# A nanobody on the helix and strand surface of a LytR C-terminal domain

The surface covered by this nanobody lay where a helix met an exposed strand and its adjoining loop, on the LytR C-terminal domain-containing protein of a Gemmatimonadales bacterium. It presented aliphatic side chains among threonines, arginines and glutamates.

Target sequence: MALLARRSPEPPRSATPAIPEPGRRITVEVLNGTPRPGAARAGTRLLRRRGIDVVFYGNADSAVSATEIIVRRGETARGREVRAALGVGRIVLATDTLRRVDVSVVLGPDFTPAGEFYP

Starting nanobody: QVQLVESGGGSVQAGGSLRLSCAASGYTSSFFAMGWFRQAPGKEREGVAALDLDEKKTYYADSVKGRFTVSLDNAKNTVYLQMNSLKPEDTALYYCAATRVYQEDLLPSKTYDYWGQGTQVTVSA

Folding the sequences together gives this model.
């Protein structure tokens, strides 16, 4: 039986916007610093579910021993907000006004993906 | 590439004053905090005073509260320690230190990554 969907598709819940609204949110990139594939995608889904604007995810340049929350622009409160949403990580300042994000998250082995992680 | 250089140490009689300076150079724009530590012969290094460069909060060891003041001159990348009412027990090698890591308590030395060479303070009775 060929199924023709009769109901109007409900719009999906809002995805994180591609362009951040000025002054209303912290823009974040999530980088996998573990040997485990998919950690950055898992971290991104967690943070987006909690209202954090993750604008990019990918691999870190090198592995890390523990998750780092790197404040690129602005005050350390931005790092604390991301840490509260992620549930793990030490906050490090490495200001770089040429970066396109406010905060870089480099995930380490202490990040537990979906199924083992509870905020 | 980061360098911290202390100055202003010396000898003074009890009750006197000294002002220490710590000039920071290199990549300093990401420092979260700067602090002053001291070590007397045979004793462990202890935190004396620290400054949160983000919120401008200051922290002092109980032994120096009311006598020492930490401050910052942003234009010169220089942190000062004004030491008043000096006592012989303040005699120590004083170090400037800095960290990029957020911490709630800034007096423990273990999170500080950058250190100066130290400047001697000697307080005679």

Every structure, and every gain, loss or lack of effect described here, was estimated by computation rather than measured. Residues are numbered sequentially along each chain, not by an antibody scheme. Each mutant was made from, and compared with, the best design so far.

## E55T

Glu55 in the nanobody's CDR2 formed a salt bridge with target Arg80. Replacing it with threonine was predicted to destabilize the complex, and the substitution was dropped. Thr55 made no lasting contact, probably because a short, neutral side chain could neither reach nor pair with the arginine.

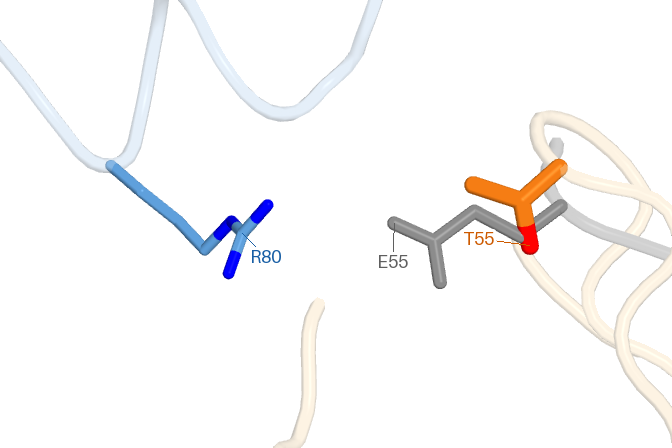
E55T beside target Arg80, with the old side chain gray, the new one orange and the target blue. Here and below, any dashes link polar atoms that lie close in one sampled model; the description keeps to bonds found in a majority of the models.

## F31N

Phe31 in CDR1, which only grazed target Leu93, became asparagine. Predicted binding was essentially unchanged, and phenylalanine stayed. Asn31 grazed the same leucine, suggesting that the ring contributed little in this pose.

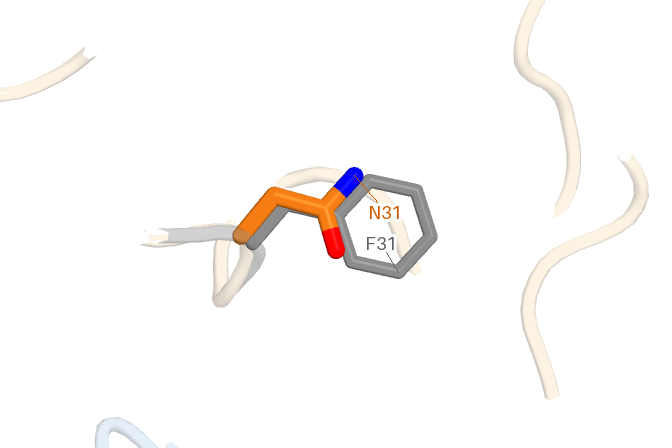
F31N, with no target residue near enough to be drawn.

## S30L

Ser30 in CDR1 rested against target Leu93 and hydrogen-bonded to the backbone of target Thr95. The leucine mutant was predicted to bind far more weakly and was discarded. It could not be placed reliably on the target; leucine lacks a hydrogen-bonding side chain and may also have been too bulky.

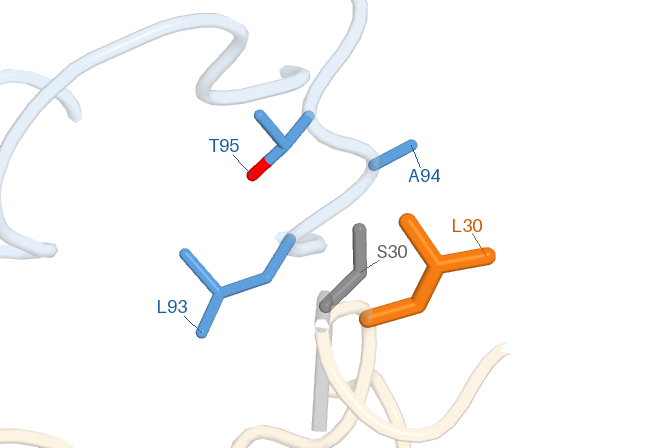
S30L with target Leu93, Ala94 and Thr95.

## D54R/E55H

In CDR2, Asp54 lay against target Glu75 and Thr76, hydrogen-bonding to the threonine's backbone and side chain, while Glu55 paired with target Arg80. Substituting arginine and histidine was predicted to destabilize the complex greatly, so both acids remained. No dependable pose emerged. Losing both carboxylates plausibly removed the loop's polar anchors.

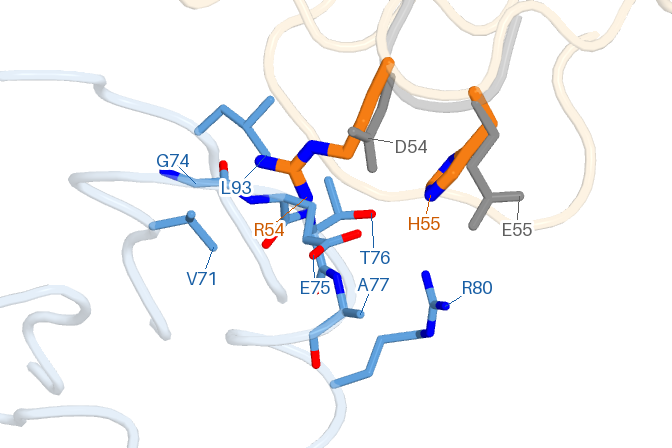
D54R/E55H laid onto the earlier pose, near target Glu75, Thr76 and Arg80.

## Y27R/S29G/Y102F

In CDR1, Tyr27 hydrogen-bonded to the backbone of target Thr95, a residue that Ser29 just brushed. Tyr102 in CDR3 lay against target Arg80 and Ile91 and shared a main-chain hydrogen bond with the latter. Much weaker binding was predicted for the triple mutant, which was set aside. Its pose was uncertain, and although either tyrosine's hydroxyl might have mattered, the three effects could not be separated.

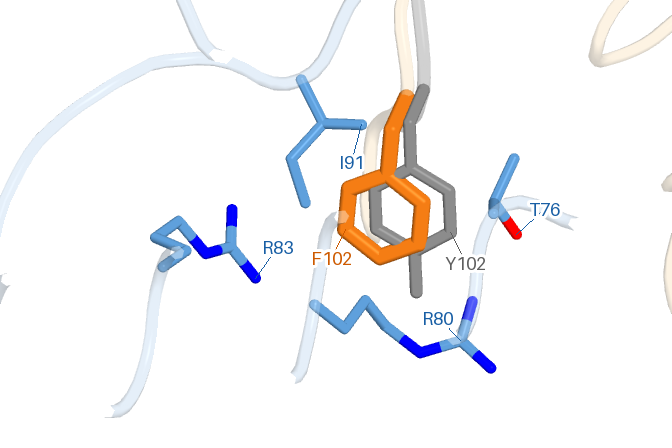
Y102F among target Thr76, Arg80, Arg83 and Ile91.

## S30G/A33S

This CDR1 pair removed the side chain of Ser30, which contacted target Leu93 and Thr95, and added a hydroxyl to Ala33, which had no steady partner. The mutant was predicted to bind more weakly and was not kept. Gly30 lost the hydrogen bond and scarcely reached the leucine, Ser33 found no partner, and nanobody Asp54 came close to the like-charged target Glu75. The missing serine contacts offered the simplest explanation.

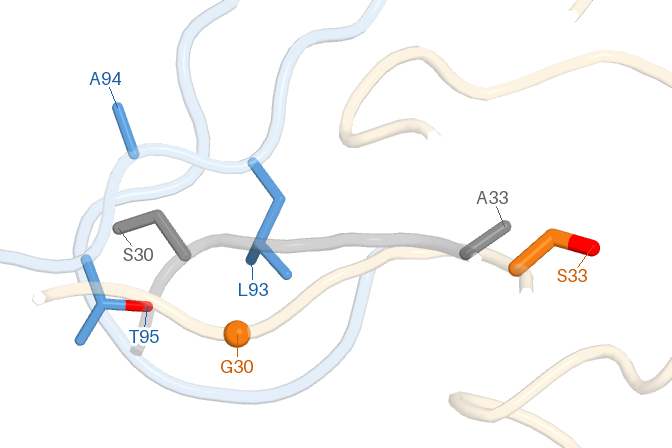
S30G/A33S with target Leu93, Ala94 and Thr95.

## S30D/V101Y/L106I

Nanobody Ser30, beside target Leu93 and Thr95, was changed along with two CDR3 residues: Val101, which skimmed target Arg90, Ile91 and Val92, and Leu106, which made no persistent contact. The combination was predicted to stabilize the complex and became the best design so far.

Asp30 fitted against target Leu93, Ala94 and Thr95, hydrogen-bonding to both the backbone and side chain of the threonine. Tyr101 covered target Arg90 and Val92 and hydrogen-bonded to target Glu68, while Ile106 remained unengaged. The pose shifted, bringing nanobody Arg100 onto target Val92 and nanobody Tyr102 onto target Thr76, but costing CDR2 the Glu55 salt bridge and the Asp54 bond to the target backbone. The added contacts probably outweighed these losses, though no single substitution could be credited.

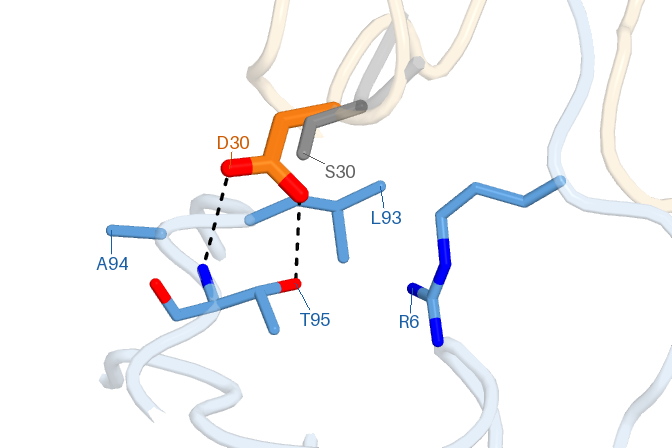
S30D, with the old binder laid onto the new pose, near target Arg6, Leu93, Ala94 and Thr95.

## D30T

Nanobody Asp30, with its hydrogen bonds to target Thr95, was exchanged for threonine. This was predicted to destabilize the complex severely, and aspartate was retained. Thr30 still touched target Leu93 and Ala94 but lost the hydrogen bonds. A shift in pose restored the lost CDR2 interactions without compensating, which suggested that the carboxylate's hold on the target loop mattered more.

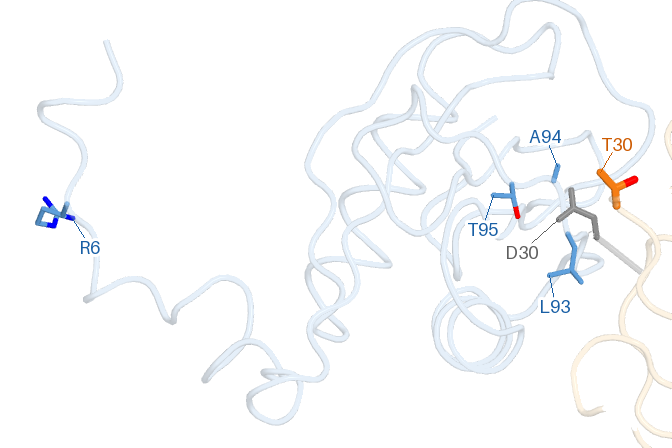
D30T with target Arg6, Leu93, Ala94 and Thr95.

## S29D/Y102L

Nanobody Ser29 now had no steady contact, whereas Tyr102 lay across target Thr76, Arg80 and Ile91. With aspartate and leucine in their places, the nanobody was predicted to bind far more weakly, and neither was adopted. No reliable pose was found. Leucine may have failed to span helix and strand as tyrosine did, but the added charge could also have contributed.

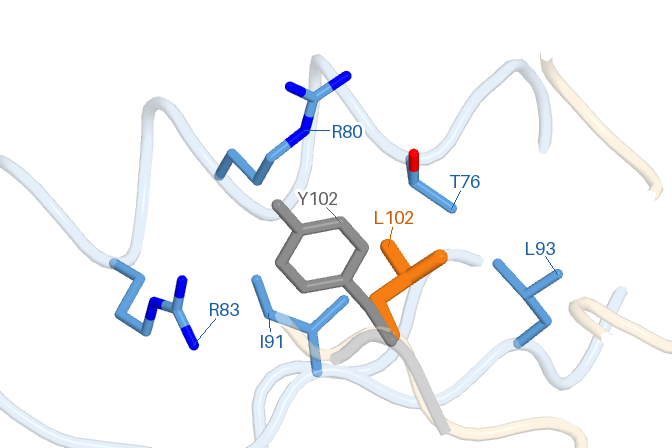
Y102L laid onto the earlier pose, near target Thr76, Arg80 and Ile91.

## S29L/D30G

In CDR1, leucine replaced the unengaged Ser29, and glycine replaced Asp30, which held target Leu93 through Thr95. A large destabilization was predicted, and the pair was rejected. Leu29 merely brushed target Ala94, and Gly30 target Leu93. In the shifted pose, nanobody Asp54 regained contacts, but Arg100 lost its main-chain hydrogen bond to target Leu93. Removing the aspartate anchor probably loosened CDR3 as well.

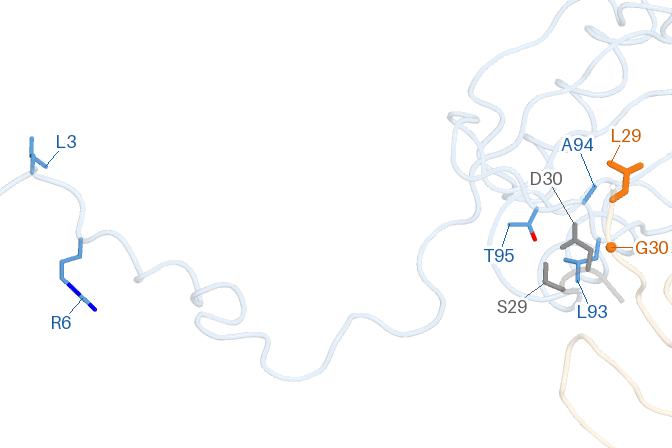
S29L/D30G with target Leu3, Arg6, Leu93, Ala94 and Thr95.

## F31Q/D54H

Nanobody Phe31, by now resting on target Leu4, became glutamine, and Asp54, hydrogen-bonded to target Thr76, became histidine. The mutant was predicted to bind much more weakly and went no further. It adopted a different pose, with Gln31 unengaged and His54 only glancing off target Leu93. Either the lost nonpolar contact or the lost hydrogen bond could have been responsible.

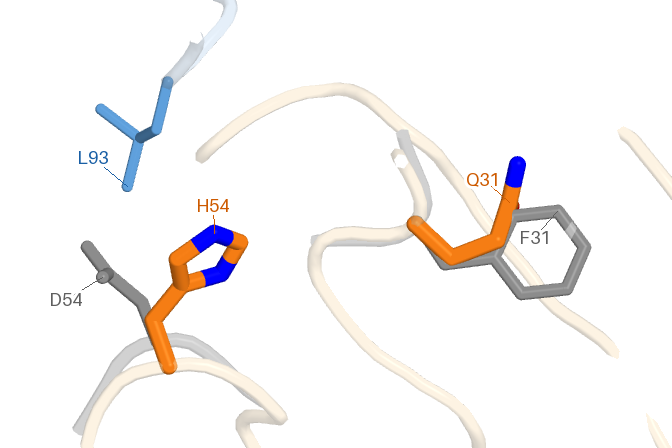
F31Q/D54H near target Leu93, with the old binder laid onto the new pose.

## S109P/D113E

Neither Ser109 nor Asp113 in CDR3 touched the target consistently. Proline and glutamate at these positions were predicted to stabilize the complex, and both were carried forward. They made no steady contact either, although nanobody Asp54 recovered its hydrogen bond to the backbone of target Thr76. Proline might have stiffened the loop, but the contacts did not establish a cause.

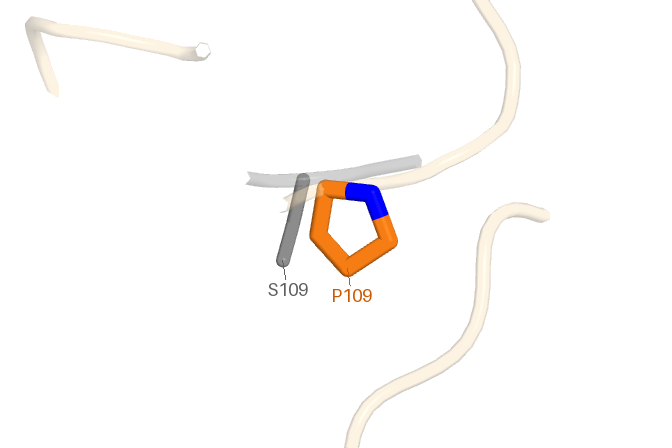
S109P, with no target residue close enough to be shown.

## D54E

Nanobody Asp54 now hydrogen-bonded to target Thr76, sat against the like-charged target Glu75 and formed a salt bridge with target Arg6. Lengthened to glutamate, it gave a mutant that was predicted to bind more tightly and became the best design so far. The pose shifted; Glu54 kept the hydrogen bonds and the acidic neighbor but lost the salt bridge. The contacts alone did not explain the gain, though the extra methylene may have eased the hydrogen-bond geometry.

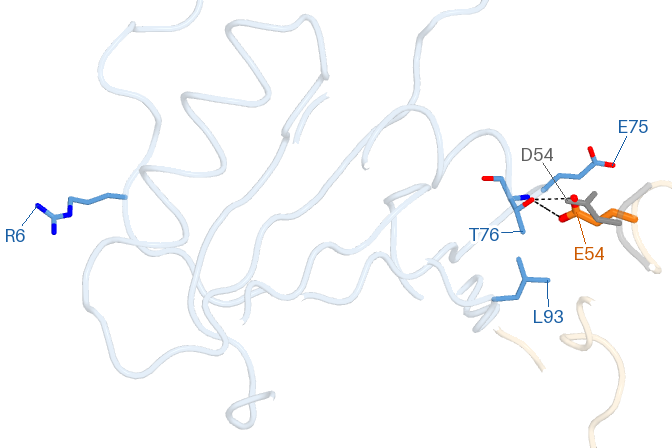
D54E with target Arg6, Glu75, Thr76 and Leu93.

## R100N/Y101R

In CDR3, Arg100 lay on target Val92 and paired its backbone with that of target Leu93, while Tyr101 engaged target Glu68, Arg90 and Val92. Asparagine and arginine here were predicted to destabilize the complex strongly and were not retained. The mutant had no trustworthy pose. Lost packing along the strand, or repulsion between the new arginine and target Arg90, may have been the cause.

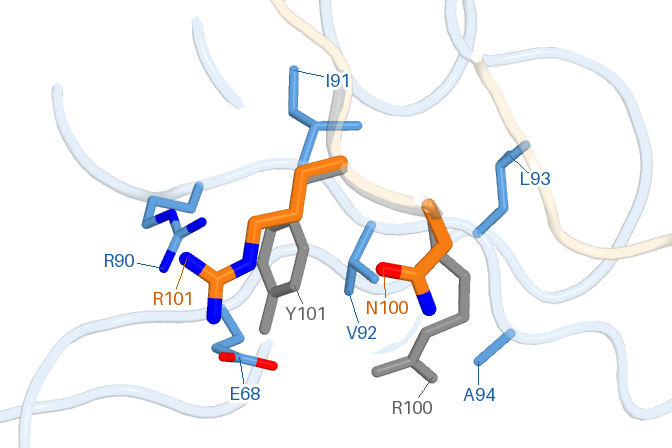
R100N/Y101R laid onto the earlier pose, near target Glu68, Arg90, Val92 and Leu93.

## F32A/Y101F

Phe32 in CDR1, which leaned on target Thr76, was cut back to alanine, and Tyr101 in CDR3 lost the hydroxyl that bonded to target Glu68. Far weaker binding was predicted, so both original residues stayed. In a shifted pose, Ala32 touched target Leu93 instead, and Phe101 still covered target Arg90 and Val92 without the hydrogen bond. The missing ring, the missing hydroxyl or both probably accounted for the loss.

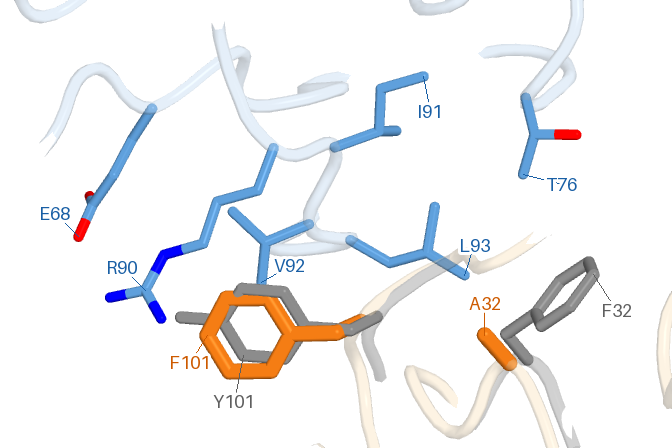
F32A/Y101F with target Glu68, Thr76, Arg90, Val92 and Leu93.

## The resulting design and the target's preferences

The best design overall carried S30D/D54E/V101Y/L106I/S109P/D113E. It had a confidently modelled interface and was predicted to bind far more tightly than the starting nanobody.

Final sequence: QVQLVESGGGSVQAGGSLRLSCAASGYTSDFFAMGWFRQAPGKEREGVAALDLEEKKTYYADSVKGRFTVSLDNAKNTVYLQMNSLKPEDTALYYCAATRYYQEDILPPKTYEYWGQGTQVTVSA

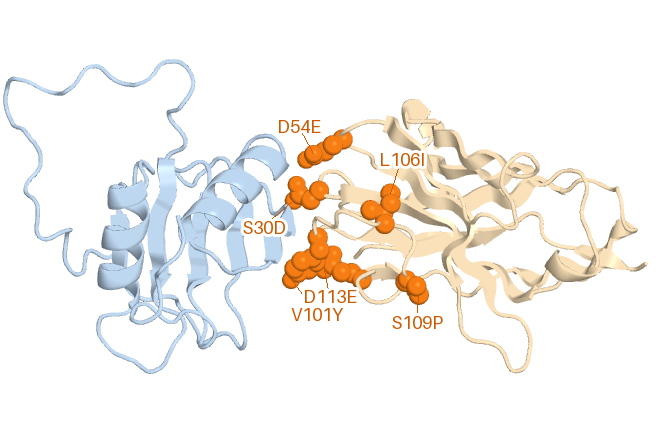
The final complex, with the target pale blue, the nanobody pale orange and the side chains that differ from the start as orange spheres.

The predictions favored two acidic anchors on the nanobody: Asp30, hydrogen-bonded to target Thr95, and Glu54, hydrogen-bonded to target Thr76. Single substitutions supported both choices. They also favored a CDR3 lying along the target strand, with main-chain hydrogen bonds from Arg100 and Tyr102, and with Tyr101 reaching target Glu68. Nanobody Phe32 added aromatic packing against the helix. The evidence for these CDR3 and aromatic side chains came only from combined substitutions.

The predictions disfavored leucine or threonine at nanobody position 30 and, in the starting pose, threonine in place of Glu55. Combinations that put glycine at 30, arginine or histidine at 54, or a substitute for either tyrosine at 101 and 102 also fared poorly. In the models, this surface preferred carboxylates at its threonines and tyrosine rings along its exposed strand.